The nanobody in this study covered a patch on a DUF985 domain-containing protein from the zebra mussel, Dreissena polymorpha. The patch consisted of a proline-containing loop and a neighbouring strand that presented a phenylalanine and two lysines.

Target sequence: MSQQSSEAEMERLKKQLGLVPHPSGYGAFRKMFKGDREVVFTSPTSHDGPRSTATSIYFLLTQPHCVTWHEHLSDEGFYWHAGGKVKVRMLTDGGTLSSVTLGDVVRHEDCMGQSIVPHDTWYCAELQEGAAYALYSAVVTPGE

Starting nanobody: EVQLVESGGGLVQAGGSLRLSCVASGIIIKNIWMAWYRQPPGNERDWVATIKRSSTIYADSVKGRFTVSRDNAKNTLYLQMNSLEPEDTATYYCWDWRDDIWGQGTLVTVSS

Modelled complex:
Amino acid sequence: MSQQSSEAEMERLKKQLGLVPHPSGYGAFRKMFKGDREVVFTSPTSHDGPRSTATSIYFLLTQPHCVTWHEHLSDEGFYWHAGGKVKVRMLTDGGTLSSVTLGDVVRHEDCMGQSIVPHDTWYCAELQEGAAYALYSAVVTPGE
Amino acid sequence: EVQLVESGGGLVQAGGSLRLSCVASGIIIKNIWMAWYRQPPGNERDWVATIKRSSTIYADSVKGRFTVSRDNAKNTLYLQMNSLEPEDTATYYCWDWRDDIWGQGTLVTVSS
């Protein structure tokens, strides 16, 4: 796929889905859902006060960027929609690395359509070589 | 009800400085992601700067010239803009990641 064809497709997706640049400095996103009810944990966590029930976004990841290593206090699910493959790497308790490749499960046997990163787990995400972009959803529960 | 109100915009000559303010109500901004975006006339909204719990990040076009900060006692986000250029002309919006709320914006016009 040519770089020019991919750029036109990315720009169309940004306009169609109403994506804006992500505040991390890479990619583009749009918040699609934020629950209007609040939850609190009945046992201790690191969350600062009440949280929404869930938050969901579209996220468009583009070269040359990757989602750098970071950690969420909540569980986060990733749900692939289009584009190239994305490798999600997680650092679990005890220092073990694991990974899931997000992609088109109809076309590729080495992909999953979704991946869950448990709460308090460091992770990163990276477009695989040859991909110009990937579009996926990210859902955190509880939300922000 | 969460609300964000930007102020401090205006007309300034190239090389000048402005400080924008974003006063938040209905939310405590202390430890949440807050960001500044800008929309140049006739163009799409661009990301400018983000403040997280303990760190800040900036778009390349403003690094070294703009500084984002917050005053927790006043629940206010700031954008200090120095060495302004005509290309910085835009409506500036503050934004709250948690609630996905935008202010109405404040216009900055930089004349040459």
């Amino acid at each position: 796929m040519s770089q020019q064809s991919s750029e036109a497709e990315m720009e169309r997706l940004k306009k169609q889905l109403g994506l804006v640049p992500h505040p991390s400095g890479y990619g583009a996103f749009r918040k699609m859902f934020k629950g209007d009810r609040e939850v609190v944990f009945t046992s201790p966590t690191s969350h600062d006060g009440p949280r929404s029930t869930a938050t969901s976004i579209y996220f468009l990841l583009t070269q040359p960027h990757c989602v750098t290593w970071h950690e969420h206090l909540s569980d986060e699910g990733f749900y692939w929609h289009a584009g190239g493959k994305v490798k999600v790497r997680m650092l679990t308790d005890g220092g073990t690395l694991s990974s899931v490749t997000l992609g088109d499960v109809v076309r590729h046997e080495d992909c999953m359509g979704q991946s869950i990163v448990p709460h308090d787990t460091w992770y990163c995400a990276e477009l695989q070589e040859g991909a110009a972009y990937a579009l996926y959803s990210a859902v955190v529960t509880p939300g922000e | 009800e969460v609300q964000l109100v930007e102020s401090g915009g205006g007309l300034v000559q190239a090389g000048g400085s402005l400080r924008l303010s974003c006063v938040a109500s209905g939310i405590i901004i202390k430890n949440i992601w807050m960001a500044w975006y800008r929309q140049p006339p006739g163009n799409e909204r661009d990301w400018v700067a983000t403040i997280k719990r303990s760190s800040t990040i900036y778009a390349d076009s403003v690094k070294g010239r703009f500084t984002v900060s917050r005053d927790n006692a006043k629940n206010t986000l700031y954008l200090q803009m120095n060495s302004l250029e005509p290309e910085d002309t835009a409506t500036y919006y503050c934004w709250d990641w948690r609630d996905d709320i935008w202010g109405q914006g404040t216009l900055v016009t930089v004349s040459s």

Residues are numbered sequentially along each chain, not by an antibody scheme. The binder's framework, CDR1 and CDR2 met the target loop from Pro21 to Gly25, while CDR3 also reached the target's Phe29, Lys31, Lys34 and Glu144. Each design carried one mutation in the binder and was compared with the parent, the best design up to that point. All structures and effects came from computation, and none was measured in an experiment.

## Design 1: Ile57 to Leu

The binder's Ile57, in CDR2, rested against target Ser24. With Leu in its place, the design ranked about the same, and the parent was kept. Leu preserved the contact, while binder Trp47 exchanged its packing on target Pro21 for a hydrogen bond to the Pro23 backbone. Either branched hydrocarbon apparently served.

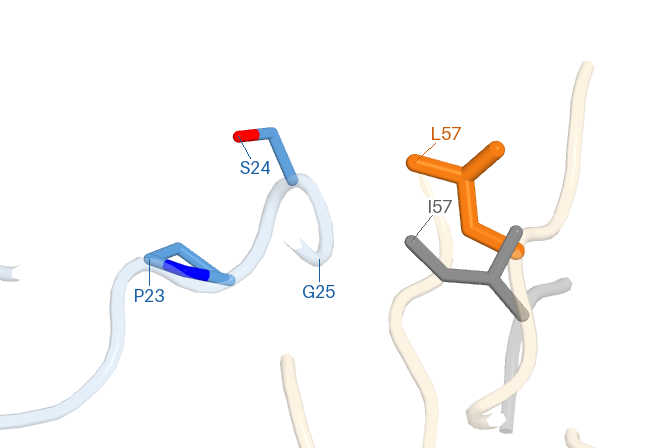
Binder Ile57 to Leu beside target Pro23, Ser24 and Gly25, with the old side chain gray, the new one orange and target residues blue. Each close-up shows one of several predicted models, with close polar atoms joined by dashes; a bond that most other predictions lack is treated as absent in the text.

## Design 2: Thr50 to Pro

Thr50, in CDR2, lay against target Pro23 and hydrogen-bonded to its backbone. The predicted effect of Pro was strongly negative, and no reliable binding arrangement emerged. Proline cannot donate a hydrogen bond, and its ring may also have strained the binder's backbone.

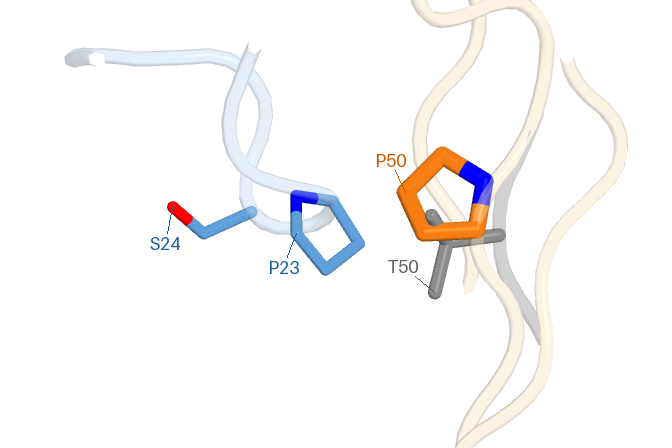
Thr50 to Pro, superimposed on the parent's pose, with target Pro23 and Ser24.

## Design 3: Lys52 to Asp

Lys52, also in CDR2, had no lasting contact with the target. Changing it to Asp strengthened the modelled interaction, and this design became the parent. Asp made no consistent contact either, so the contacts did not explain the gain. Reversing the charge may have helped at a distance.

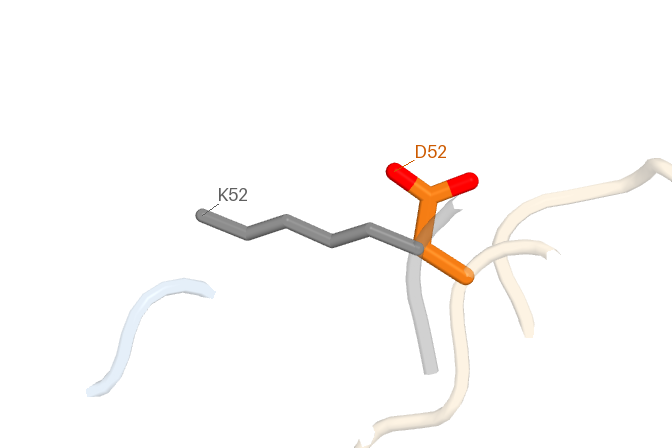
Lys52 to Asp, with no target residue near enough to be drawn.

## Design 4: Asp100 to Gln

Asp100, in CDR3, leaned on target Lys31. The Gln design ranked far worse and could not be placed on the target with confidence. Although Asp had formed no salt bridge, its negative charge may have suited this lysine-bearing surface.

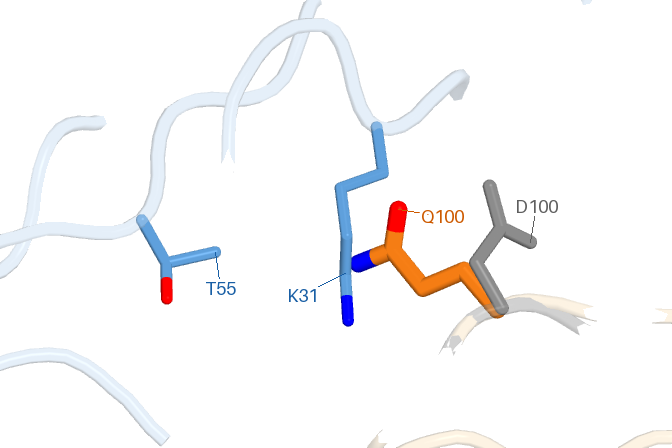
Asp100 to Gln, overlaid on the parent's pose, with target Lys31 and Thr55.

## Design 5: Ala35 to Val

Ala35, in CDR1, only grazed target Pro23. Val made the modelled interaction much weaker and left the binder's placement uncertain. Its two extra methyl groups may have crowded the binder residues that received the target loop.

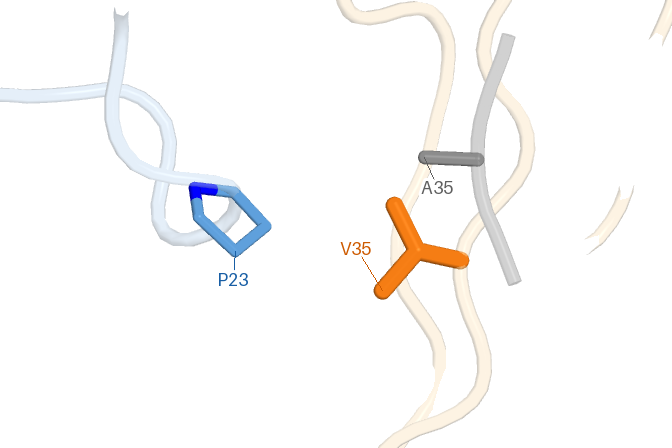
Ala35 to Val next to target Pro23.

## Design 6: Ile57 to Asp

The binder's Ile57, still lying against target Ser24, was changed to Asp. The predicted effect was strongly negative, with no dependable model of the complex. Since Leu had been tolerated, the position probably needed a nonpolar side chain, and a carboxylate would be costly to shield from water.

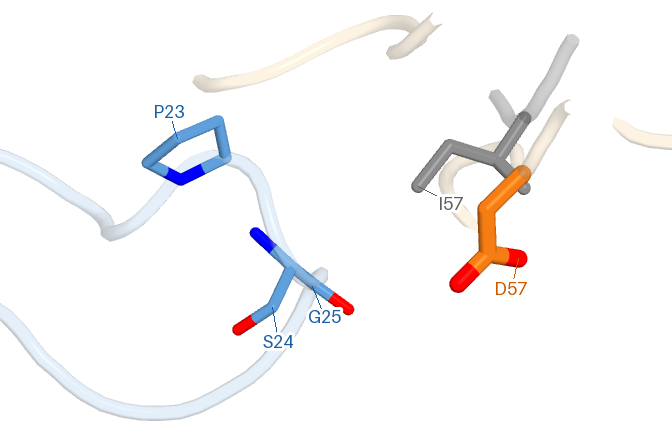
Binder Ile57 to Asp near target Pro23, Ser24 and Gly25.

## Design 7: Thr50 to Ile

In the parent, Thr50 hydrogen-bonded to the backbone of target Pro23. Replacing it with Ile gave a design that ranked far worse and had no well-defined pose. Ile keeps the branching of Thr but is larger and lacks the hydroxyl. Together with the Pro result, this suggested that the hydrogen bond mattered.

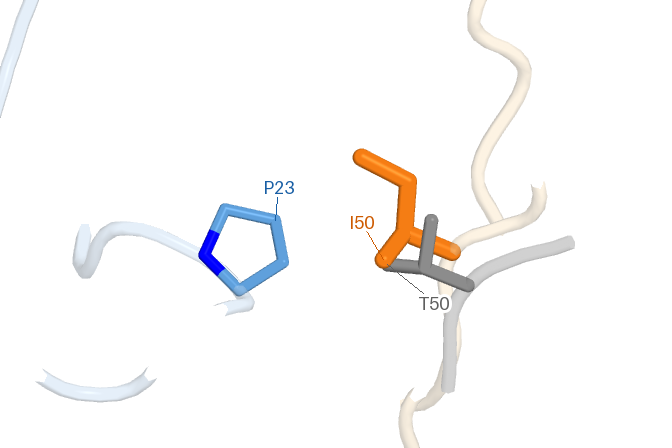
Thr50 to Ile alongside target Pro23.

## Design 8: Trp97 to Phe

Trp97, in CDR3, packed against the target's His22, Pro23, Phe29 and Glu144. It also hydrogen-bonded to Glu144 and made a backbone hydrogen bond with Lys31. With Phe, the modelled interaction became weaker. The backbone bond and the packing on Phe29 and Glu144 survived, but the contacts with His22 and Pro23 and the hydrogen bond to Glu144 disappeared. The smaller ring, which has no NH, seemed unable to span both loop and strand.

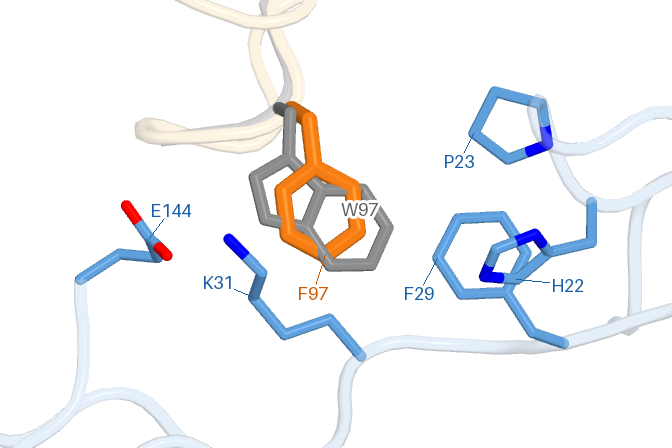
Trp97 to Phe among target His22, Pro23, Phe29, Lys31 and Glu144.

## Design 9: Trp95 to Leu

Trp95, in CDR3, sat against target Pro23 and Phe29. The Leu design ranked far worse, and its position on the target was unresolved. Leu is hydrophobic but offers no flat aromatic face, which this site probably required.

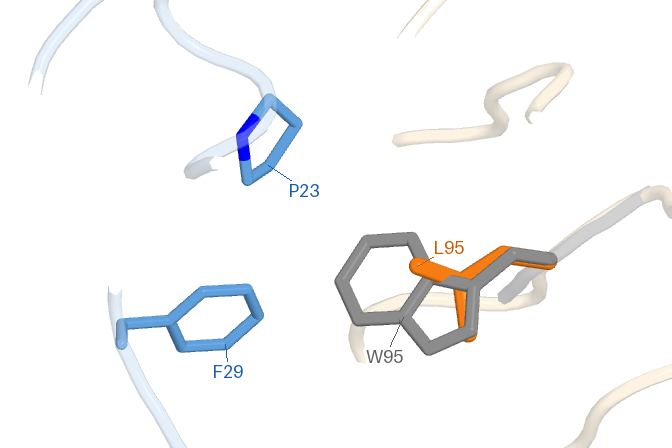
Trp95 to Leu, placed on the parent's pose, with target Pro23 and Phe29.

## Design 10: Ala35 to Pro

Ala35, at the fringe of contact with target Pro23, was changed to Pro. The predicted effect was strongly negative, and no convincing complex formed in the model. Proline adds bulk and removes a backbone NH, either of which could have disturbed the binder beneath the interface.

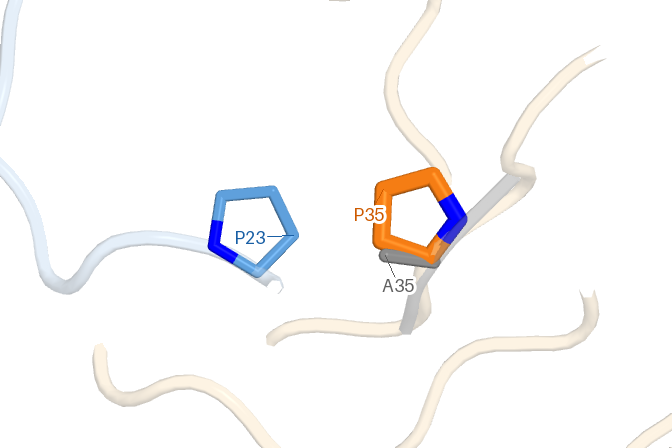
Ala35 to Pro, superimposed on the parent's pose, with target Pro23.

## Design 11: Trp97 to Leu

Trp97 linked the target's His22 and Pro23 with Phe29, Lys31 and Glu144. Substituting Leu greatly weakened the modelled interaction and left no trustworthy pose. The order of Trp, then Phe, then Leu suggested that both size and aromatic character counted here.

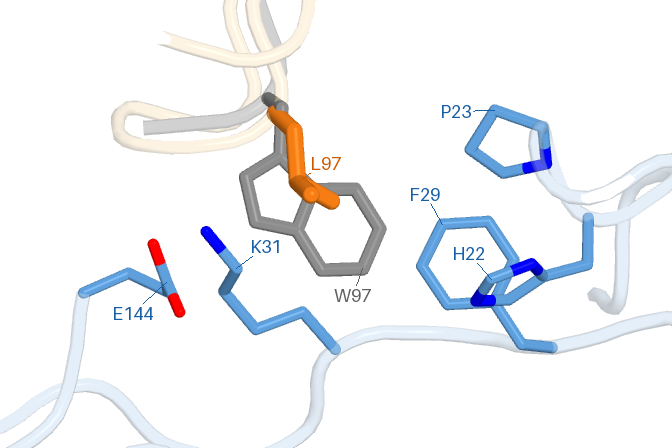
Trp97 to Leu with target His22, Pro23, Phe29, Lys31 and Glu144.

## Design 12: Asp100 to Phe

Asp100, whose one partner was target Lys31, was replaced by Phe. The design ranked worse. The ring reached the target's Phe29, Lys31, Thr55 and Ile57, but binder Trp97 lost its backbone hydrogen bond with Lys31. As with Gln, losing the negative charge may have hurt, and the added packing perhaps compensated only in part.

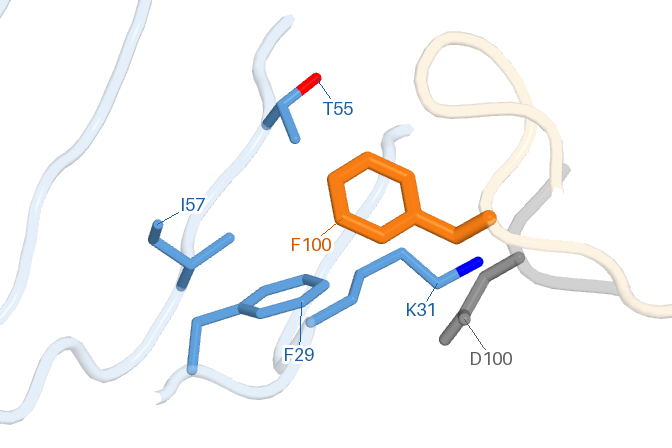
Asp100 to Phe beside the target's Phe29, Lys31, Thr55 and Ile57.

## Design 13: Trp33 to Val

Trp33, in CDR1, covered target His22 and Pro23. The predicted effect of Val was roughly neutral, and the parent was retained. Val made no persistent contact with the target, so the large ring had apparently contributed little despite touching the loop.

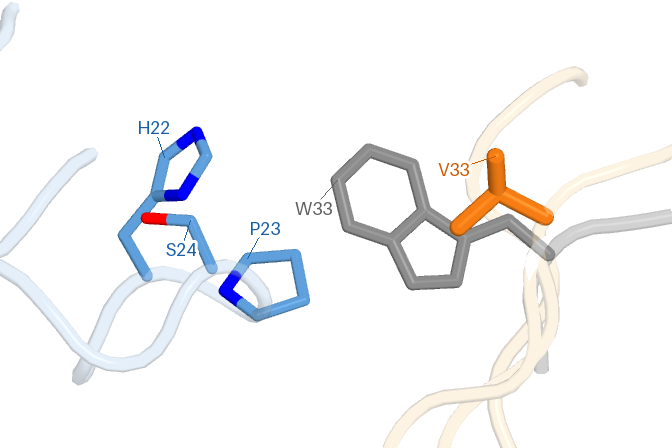
Trp33 to Val near target His22, Pro23 and Ser24.

## Design 14: Ile32 to Leu

Ile32, in CDR1, made no regular contact with the target. The Leu design ranked better and became the parent, carrying Asp52 with it. Leu also stayed clear of the target, leaving the gain unexplained by contacts. A subtle change in the shape of CDR1 was one possibility.

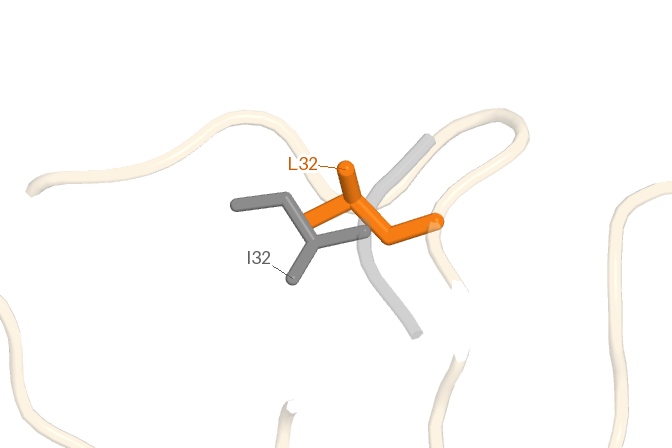
Ile32 to Leu, with no target residue close enough to appear.

## Design 15: Ala35 to Ser

Ala35 still just brushed target Pro23 in this parent. With Ser, the modelled interaction became much weaker. The same faint contact remained, so contacts did not account for the loss. Val, Pro and Ser are all larger than Ala, which pointed to a tight space with no room even for a hydroxyl.

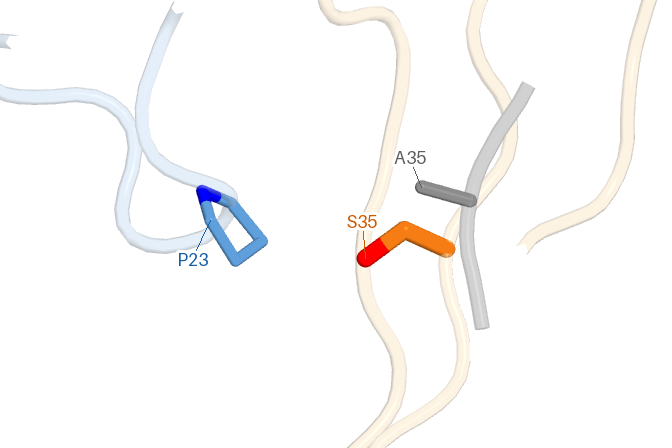
Ala35 to Ser next to target Pro23.

## Design 16: Trp95 to Tyr

Trp95, packed against target Pro23 and Phe29, was changed to Tyr. The predicted effect was positive, and the mutation was kept. Tyr held on to Phe29 but no longer touched Pro23. Binder Trp97 gained packing on target His22 and Lys31 while losing it on Glu144, and framework Trp102 reached target Val20. The smaller ring probably let its neighbours settle while preserving the aromatic face that Leu had lacked.

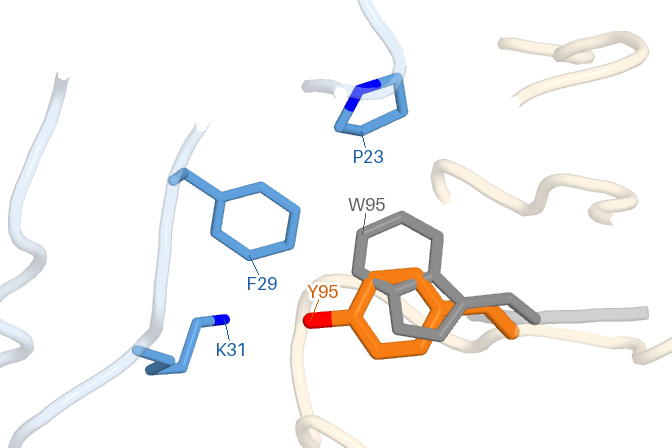
Trp95 to Tyr with target Pro23, Phe29 and Lys31.

## What the predictions favored

The best design combined Lys52 to Asp, Ile32 to Leu and Trp95 to Tyr. It ranked far better than the starting nanobody, although its interface was predicted with only moderate confidence.

Final nanobody: EVQLVESGGGLVQAGGSLRLSCVASGIIIKNLWMAWYRQPPGNERDWVATIDRSSTIYADSVKGRFTVSRDNAKNTLYLQMNSLEPEDTATYYCYDWRDDIWGQGTLVTVSS

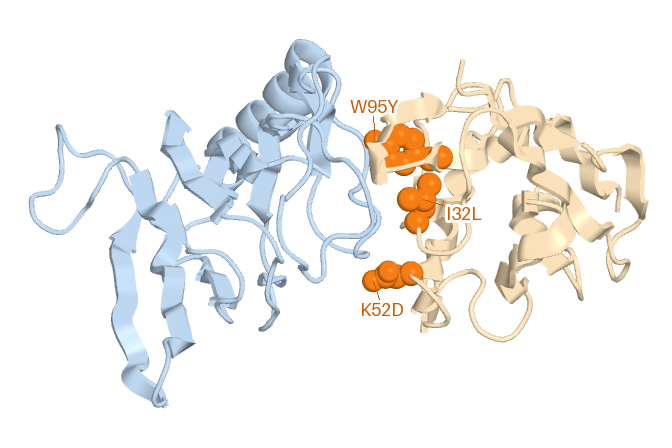
The final complex, with the target pale blue, the binder pale orange and the side chains that differ from the start as orange spheres.

On the target loop, the predictions favored hydrogen bonds to the backbone surrounded by close packing. Binder Thr50 and Trp47 bonded to target Pro23, and binder Tyr37 to target Pro21, though only Thr50 was tested by mutation. The binder did best with a small Ala at position 35 and with nonpolar Ile or Leu at 57, whereas Trp33 could give way to Val.

Around target Phe29, the predictions favored aromatic rings, with Tyr at binder position 95 and the larger Trp at 97. Acidic residues appeared to suit the target's lysines, with binder Asp100 against Lys31 and the untested Asp99 in a salt bridge with Lys34. Away from direct contact, Leu32 and Asp52 were preferred in the binder for reasons that remained unclear.

The changes to avoid in the binder, by these predictions, were enlarging Ala35, removing the hydroxyl of Thr50, putting Asp at 57, neutralizing Asp100, shrinking Trp97 and giving up the aromatic ring at 95.